Biochemist: What is the target?

Structural biologist: An EGF-like domain-containing protein from the nematode group Tylenchina, possibly just one domain of it. The site is a patch of loops and strands with a little helix.

Biochemist: The target sequence is: MPDYKNSCVCKERYEGLNCAHFLTNWLIENKKMEPNLAGCYTCPSGRPIRAIDVRNHYFIPNFTLTNDPGKKECFIYCKNNDNGREHVYYGTKNLCSAGTGLYPDATKYEYYI

The starting design, a 69-residue minibinder, is: QDLQEDLARIVRQNPSFSKEFRAVAENGSPEQRAAFKRKYTPLFRKHLAKHPETADLSDEEFARRIFFQ

Predicted starting complex, target first:
């Protein structure tokens, strides 16, 4: 079962859906990212909490942007262009494997493989 | 047909969704989030029935993966 829980020891809730915090906690707990990633605003436990920081400082430097990930699991950054709200998760176009869901209100997607 | 395209269509067909989703996701109590999930899970589940990735999920898991914790 993919881990959707916010298991961060800081117990803080950030940015409405807390999407970046869920994703980066999963990344750090699974040794996919180090705490205190440079350039990110973080919780007291070193987990980035802003979707834009995760995109700019984790997705872009480490993965390749594509318009078509097919069925591959990847990192997804999405946004609602009408209200500017941003969301991040790991999974496929059709399934969130880590993070707080697919964000059905999104109007723009970026895929990082 | 990608699930993301179907999500976009459902949202367009349900004009109140974006305002309700944002309000509940950003500032909703656990009870308000649960009420949102009860309201929208059957609707989304019906329109996403063709997608095997969600077909076997419980309503709780479906709502968690599509909407929020």
């Amino acid at each position: 079962m993919p881990d959707y829980k916010n298991s961060c020891v800081c117990k803080e809730r950030y940015e409405g859906l807390n999407c970046a915090h869920f994703l980066t906690n999963w990344l750090i707990e699974n040794k996919k990212m180090e705490p205190n990633l440079a350039g990110c605003y973080t919780c007291p436990s070193g987990r980035p909490i802003r979707a834009i920081d995760v995109r700019n400082h984790y997705f872009i430097p480490n993965f390749t942007l594509t318009n078509d990930p097919g069925k591959k699991e990847c990192f997804i950054y999405c946004k609602n262009n009408d209200n500017g709200r941003e969301h991040v998760y790991y999974g496929t176009k059709n399934l969130c494997s880590a993070g707080t869901g697919l964000y059905p209100d999104a109007t723009k997607y970026e895929y990082y493989i | 047909q990608d699930l993301q395209e179907d999500l976009a269509r459902i949202v367009r067909q349900n004009p109140s969704f974006s305002k309700e989703f944002r309000a509940v996701a950003e500032n909703g109590s656990p009870e308000q989030r649960a009420a949102f999930k009860r309201k929208y899970t059957p609707l989304f589940r019906k329109h996403l029935a063709k997608h095997p990735e969600t077909a076997d999920l419980s309503d709780e898991e479906f709502a968690r993966r599509i909407f929020f914790q």

Structural biologist: Every structure and binding verdict here is computed, not measured. The starting design has no reliably modeled position on the target.

Biochemist: The first step is F to Y at position 17 and F to W at position 68. Does it bind worse?

Structural biologist: Yes, it is predicted to bind worse. Helix 2 gains a hydroxyl and the terminal loop a larger ring, but neither design docks convincingly, so contacts cannot say why.

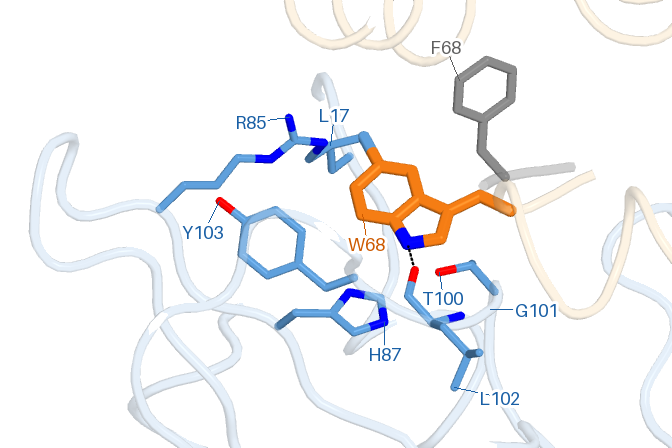
F to W at position 68 near target L17, R85 and Y103, with the old side chain gray, the new one orange and target residues blue. Each close-up shows one of several predicted models, with close polar atoms joined by dashes; only those that persist from model to model count as bonds in the text.

Biochemist: How would you tag L to A at position 7 with R to F at position 65?

Structural biologist: Worse, by prediction. Helix 1 loses hydrophobic bulk and helix 4 trades a charge for a ring, with no dependable interface to interpret.

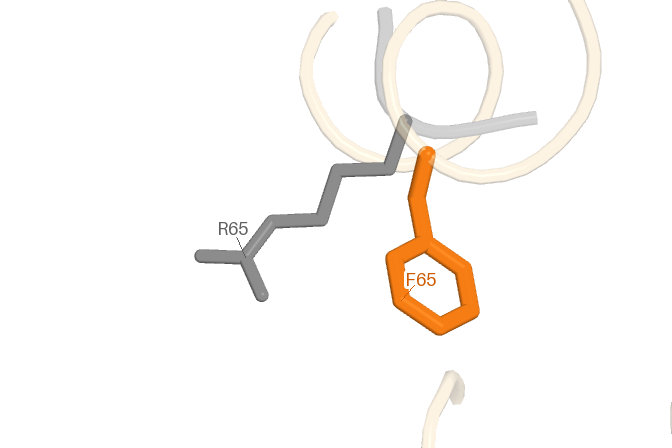
R to F at position 65, with the old binder overlaid on the new pose and no target residue close enough to draw.

Biochemist: L to F at position 3 and I to L at position 66: stronger, weaker or no change?

Structural biologist: No real change is predicted. These positions, in helices 1 and 4, stay hydrophobic, and the placement stays uncertain.

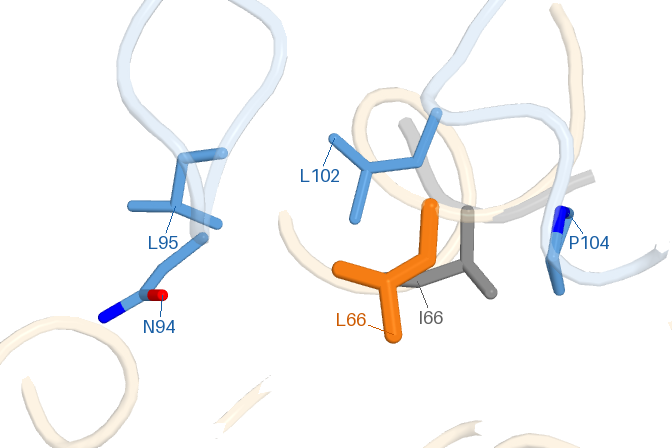
I to L at position 66, with target N94, L95, L102 and P104.

Biochemist: Is binding worse with L to M at position 7, F to N at position 17 and R to G at position 64?

Structural biologist: Yes, the model ranks it worse. Glycine could loosen helix 4 and asparagine removes a ring from helix 2, but without a trustworthy complex the cause is open. The starting design remains the current lead.

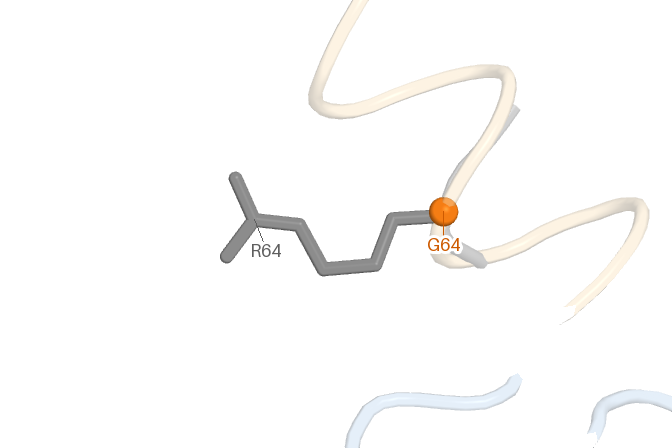
R to G at position 64, with the old binder overlaid on the new pose and no target residue close enough to draw.

Biochemist: What tag goes on L to Y at position 3 with Q to N at position 69?

Structural biologist: Far better, as predicted, and a defined interface appears. Binder Y3, in helix 1, lies against target N94 and hydrogen-bonds to its backbone. Binder N69, in the terminal loop, rests on target F22 and T100 and bonds to the backbone of G99. Polar groups plausibly suit these exposed backbones, though neither substitution is isolated. This becomes the current lead.

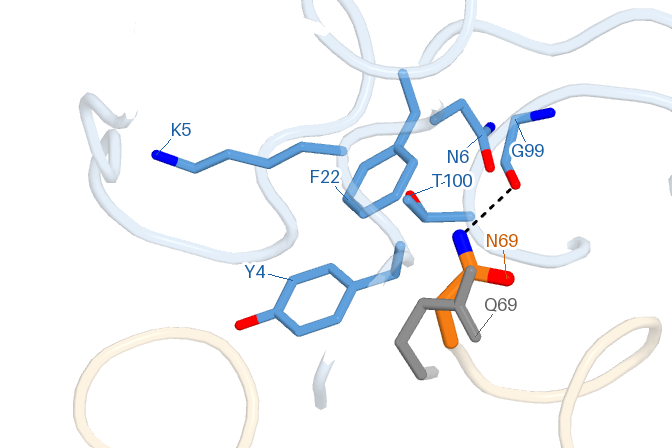
Q to N at position 69, with target F22, G99 and T100 among its neighbors.

Biochemist: Where do you sort E to A at position 26 with R to Q at position 65?

Structural biologist: Among the predicted weaker binders. In helix 2, alanine gives up a salt bridge to target R85 and only grazes target G16. In helix 4, position 65 keeps target L95 and C96 but trades a hydrogen bond with S97 for a backbone bond with L102. Binder Y3 also loses its backbone bond to target N94. These losses may outweigh the gains.

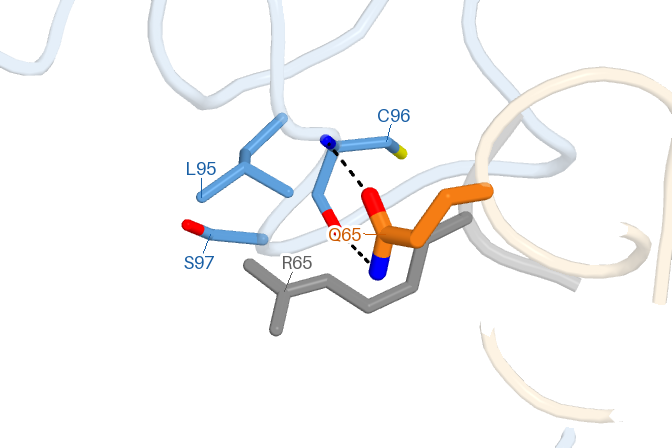
R to Q at position 65, with target L95, C96 and S97.

Biochemist: Do R to I at position 22 and A to L at position 25 make it worse?

Structural biologist: Yes, predicted binding is worse, and the docking becomes unreliable. Both sit in helix 2, where the arginine brushes target N83 and the alanine brushes target G16 and L17. Leucine might crowd that spot, or isoleucine might suit its polar surroundings poorly.

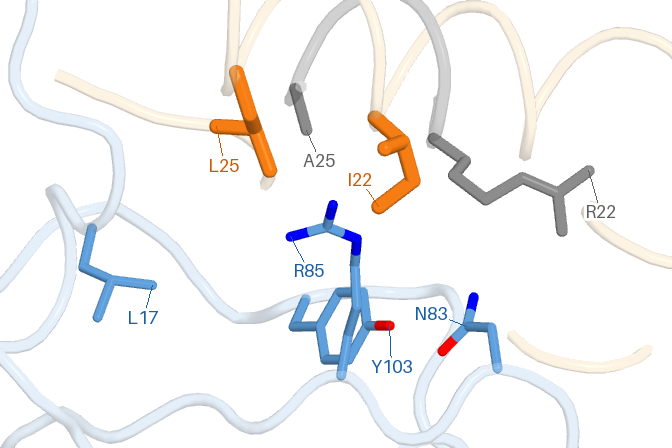
R to I at position 22 and A to L at position 25, with target L17, N83, R85 and Y103.

Biochemist: Your tag for Q to A at position 4 with R to L at position 65?

Structural biologist: Far worse in the prediction, with no credible placement. In the current lead, helix 1's Q4 hydrogen-bonds to target Y111 and the backbone of K93, while binder R65 bonds to target C96 and S97. Neither replacement side chain can hydrogen-bond, which may explain it.

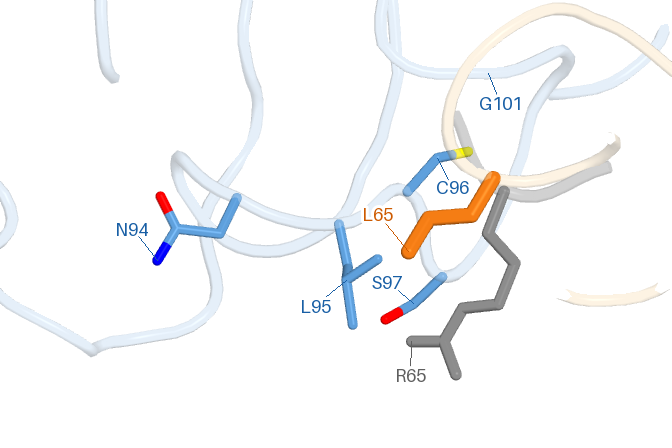
R to L at position 65, overlaid on the earlier pose near target L95, C96 and S97.

Biochemist: Which bin for Q to E at position 4 with R to M at position 65?

Structural biologist: A much weaker predicted binder, again without a settled complex. Glutamate keeps glutamine's shape but cannot donate a hydrogen bond to a backbone carbonyl like that of target K93. Methionine offers length without arginine's donors. Either could be responsible.

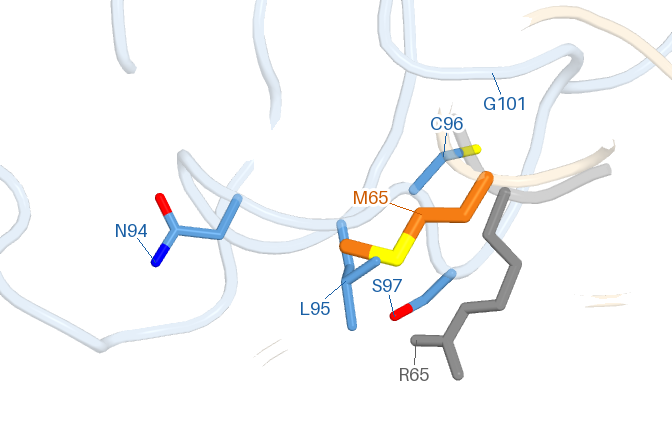
R to M at position 65, overlaid on the earlier pose near target L95, C96 and S97.

Biochemist: Is it worse with R to N at position 22, E to A at position 26 and R to Q at position 65?

Structural biologist: No, it is predicted to bind far better, and becomes the current lead. Where arginine only skimmed target N83, binder N22 lies against target R85 and hydrogen-bonds to it and D105. Binder A26 again forfeits the salt bridge, Q65 again bonds to target C96 and L102, and binder D2 gains a salt bridge with target K93.

The other two substitutions fared worse without N22, so asparagine makes the difference in this background. Its neutral amide both donates and accepts hydrogen bonds, which probably suits a spot between opposite charges.

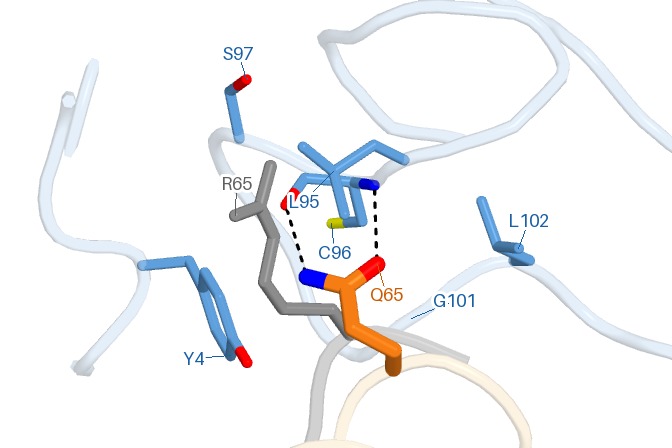
R to Q at position 65, with target L95, C96 and L102 among its neighbors.

Biochemist: How do you tag S to Y at position 18 with Q to W at position 65?

Structural biologist: Far worse, computationally, with no clear docking. Helix 2's S18 hydrogen-bonds to target D105, and binder Q65 fits against target L95 and C96. Large rings may not fit where these smaller polar groups do.

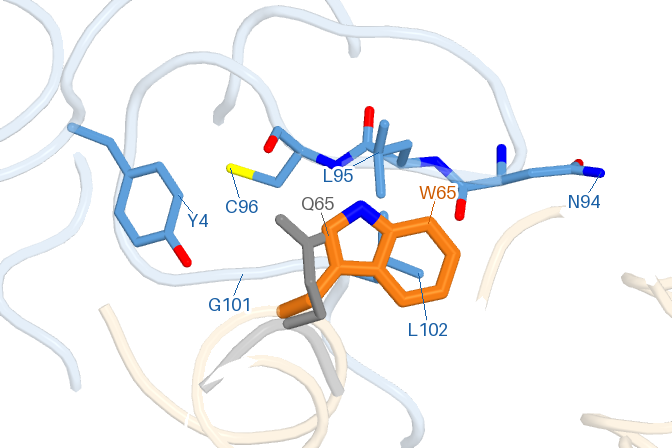
Q to W at position 65, overlaid on the earlier pose near target L95, C96 and L102.

Biochemist: Sort Q to A at position 4 with F to L at position 17.

Structural biologist: Much weaker, the model says, and no longer reliably placed. Binder Q4 lies against target K93, Y109 and Y111, bonding to the last, and binder F17 covers target P104. Alanine lacks that reach, and leucine lacks the flat face that suits proline. Both losses could matter.

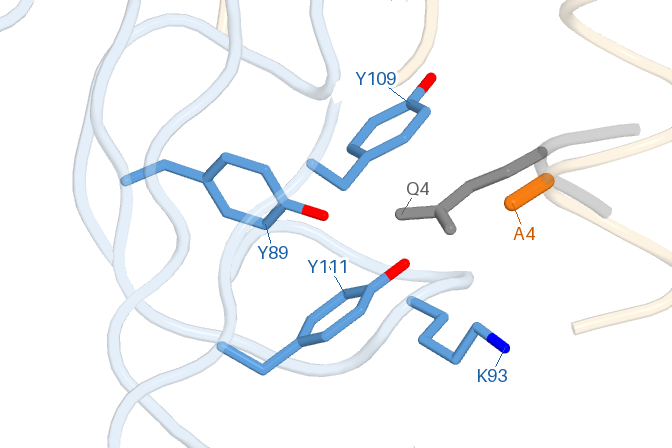
Q to A at position 4, overlaid on the earlier pose with target Y89, K93, Y109 and Y111.

Biochemist: Does binding suffer with R to M at position 64 and I to W at position 66?

Structural biologist: Yes, it is expected to be far worse, and the placement turns doubtful. In the current lead these helix 4 residues touch target Y4 and P104, respectively. Tryptophan may be too bulky there, though methionine could contribute.

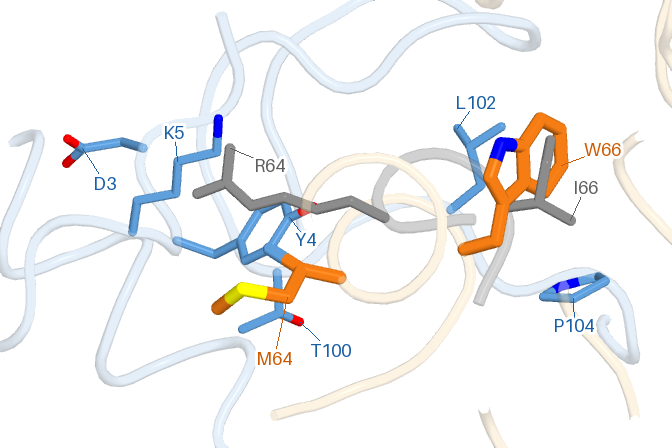
R to M at position 64 and I to W at position 66, with target Y4, L102 and P104 among their neighbors.

Biochemist: And the tag for Y to T at position 3 with E to K at position 61?

Structural biologist: Far better by prediction, making this the current lead. The tyrosine leans on target N94 and L102, whereas threonine hydrogen-bonds to N94 through both side chain and backbone. Binder Q4 adds bonds to target Y89 and the backbone of K93, so a smaller neighbor may let helix 1 settle closer. In helix 4, position 61 goes from no steady contact to brushing target M1, and its share of the gain is unknown.

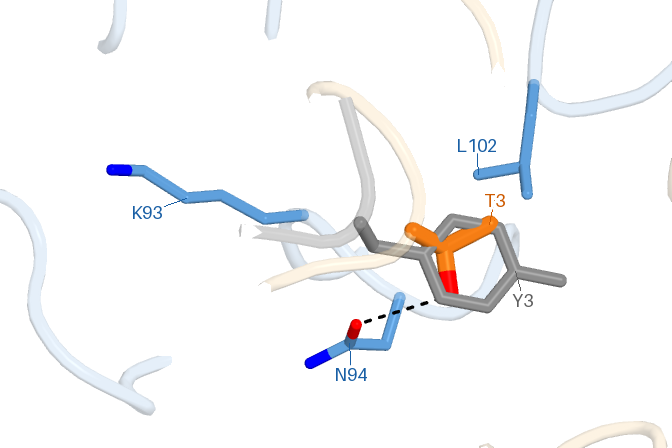
Y to T at position 3, with target K93, N94 and L102.

Biochemist: Which bin takes D to P at position 2 with N to D at position 22?

Structural biologist: Much weaker predicted binding, with no dependable complex. Proline removes the opening loop's salt bridge to target K93. Aspartate at 22 might suit target R85, but it cannot donate to target D105 and would probably repel it.

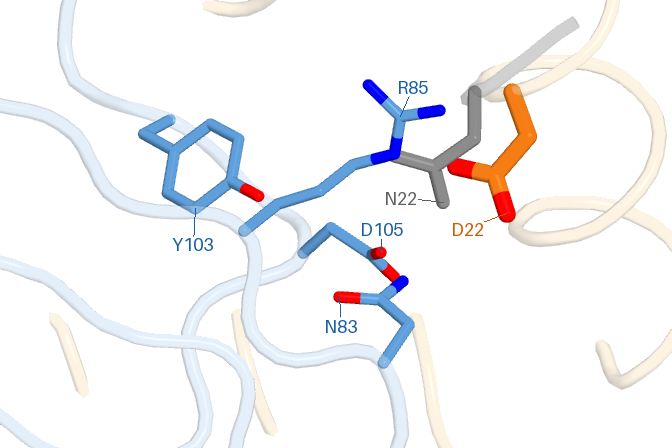
N to D at position 22, overlaid on the earlier pose with target N83, R85, Y103 and D105.

Biochemist: Is it worse after A to E at position 26 and R to N at position 64?

Structural biologist: No, predicted binding is about the same. Glutamate restores the salt bridge to target R85 but sits near target E15, so attraction and repulsion may cancel. Position 64 only skims target T100 and G101 either way. The current lead stays.

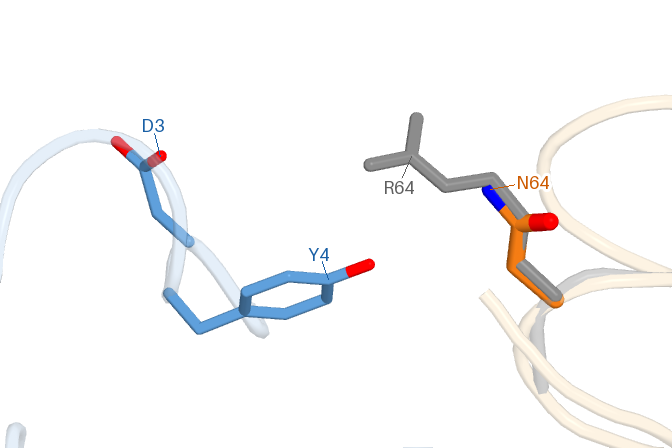
R to N at position 64, with target D3 and Y4.

Biochemist: Tag T to L at position 3, F to Y at position 21 and Q to R at position 65.

Structural biologist: Far worse in the model, with no convincing placement. Leucine lacks the hydroxyl that bonds to target N94. Tyrosine adds one where helix 2's F21 lies against target Y103, P104 and D105, possibly crowding them. Arginine at 65 is compatible with an earlier docked design, so it is not an obvious culprit.

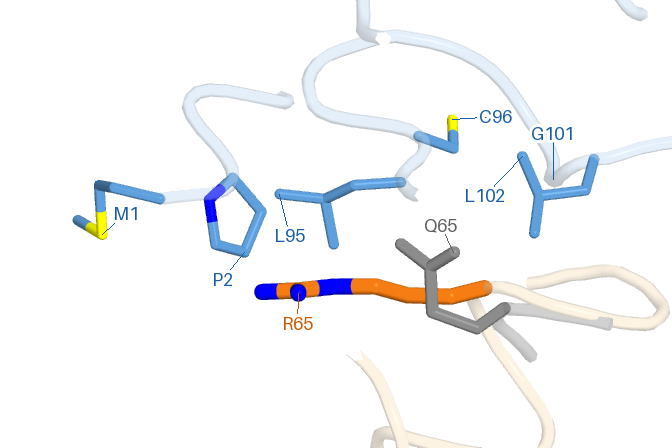
Q to R at position 65, with target L95, C96 and L102 among its neighbors.

Biochemist: Where do R to K at position 33 and I to V at position 66 fall?

Structural biologist: Under no appreciable predicted change. In helix 3, lysine loses arginine's bond to the backbone of target G16 and sits near the like-charged target R13. Valine, like isoleucine, just brushes target P104. Both positions seem to tolerate conservative changes, and neither substitution is kept.

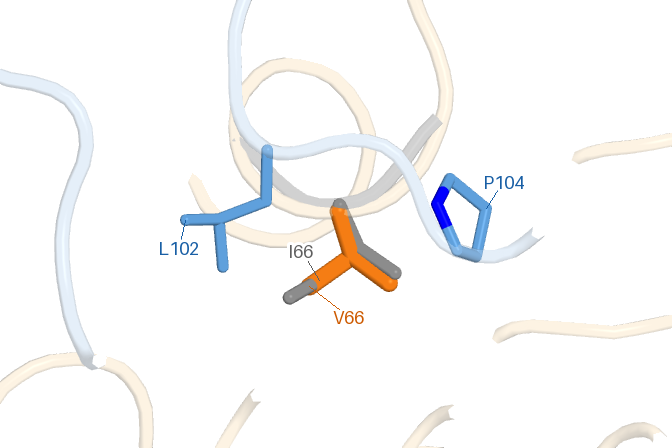
I to V at position 66, with target L102 and P104.

Biochemist: Which design is best overall?

Structural biologist: The one carrying T3, N22, A26, K61, Q65 and N69. It is predicted to bind far better than the start, with a confidently modeled interface. Its sequence is: QDTQEDLARIVRQNPSFSKEFNAVAANGSPEQRAAFKRKYTPLFRKHLAKHPETADLSDEKFARQIFFN

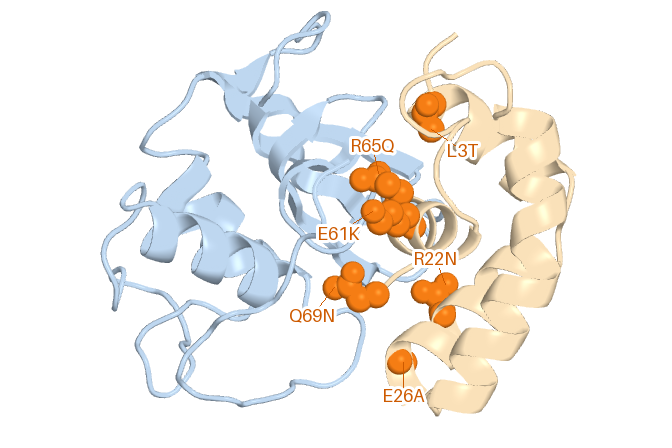
The final complex, with the target pale blue, the binder pale orange and side chains that differ from the start as orange spheres.

Biochemist: So what does this target want from a binder?

Structural biologist: The predictions favor compact polar side chains around a hydrophobic center. At the binder's start, that means an acid at 2 for target K93, threonine at 3 for target N94, and glutamine at 4 for target Y89 and Y111. Binder L7, F17 and F21 cover the target's stretch from L102 to P104. Serine at 18 bonds to target D105, and a neutral amide at 22 links it with target R85. Glutamine at 65 meets target L95 and C96, binder F68 rests on target L17, and binder N69 on target T100.

The predictions disfavor losing the amide at 4, charge at 22, hydrophobic replacements at 65, and extra bulk at 18, 25 or 66. Those warnings come from combined substitutions, so each is an inference.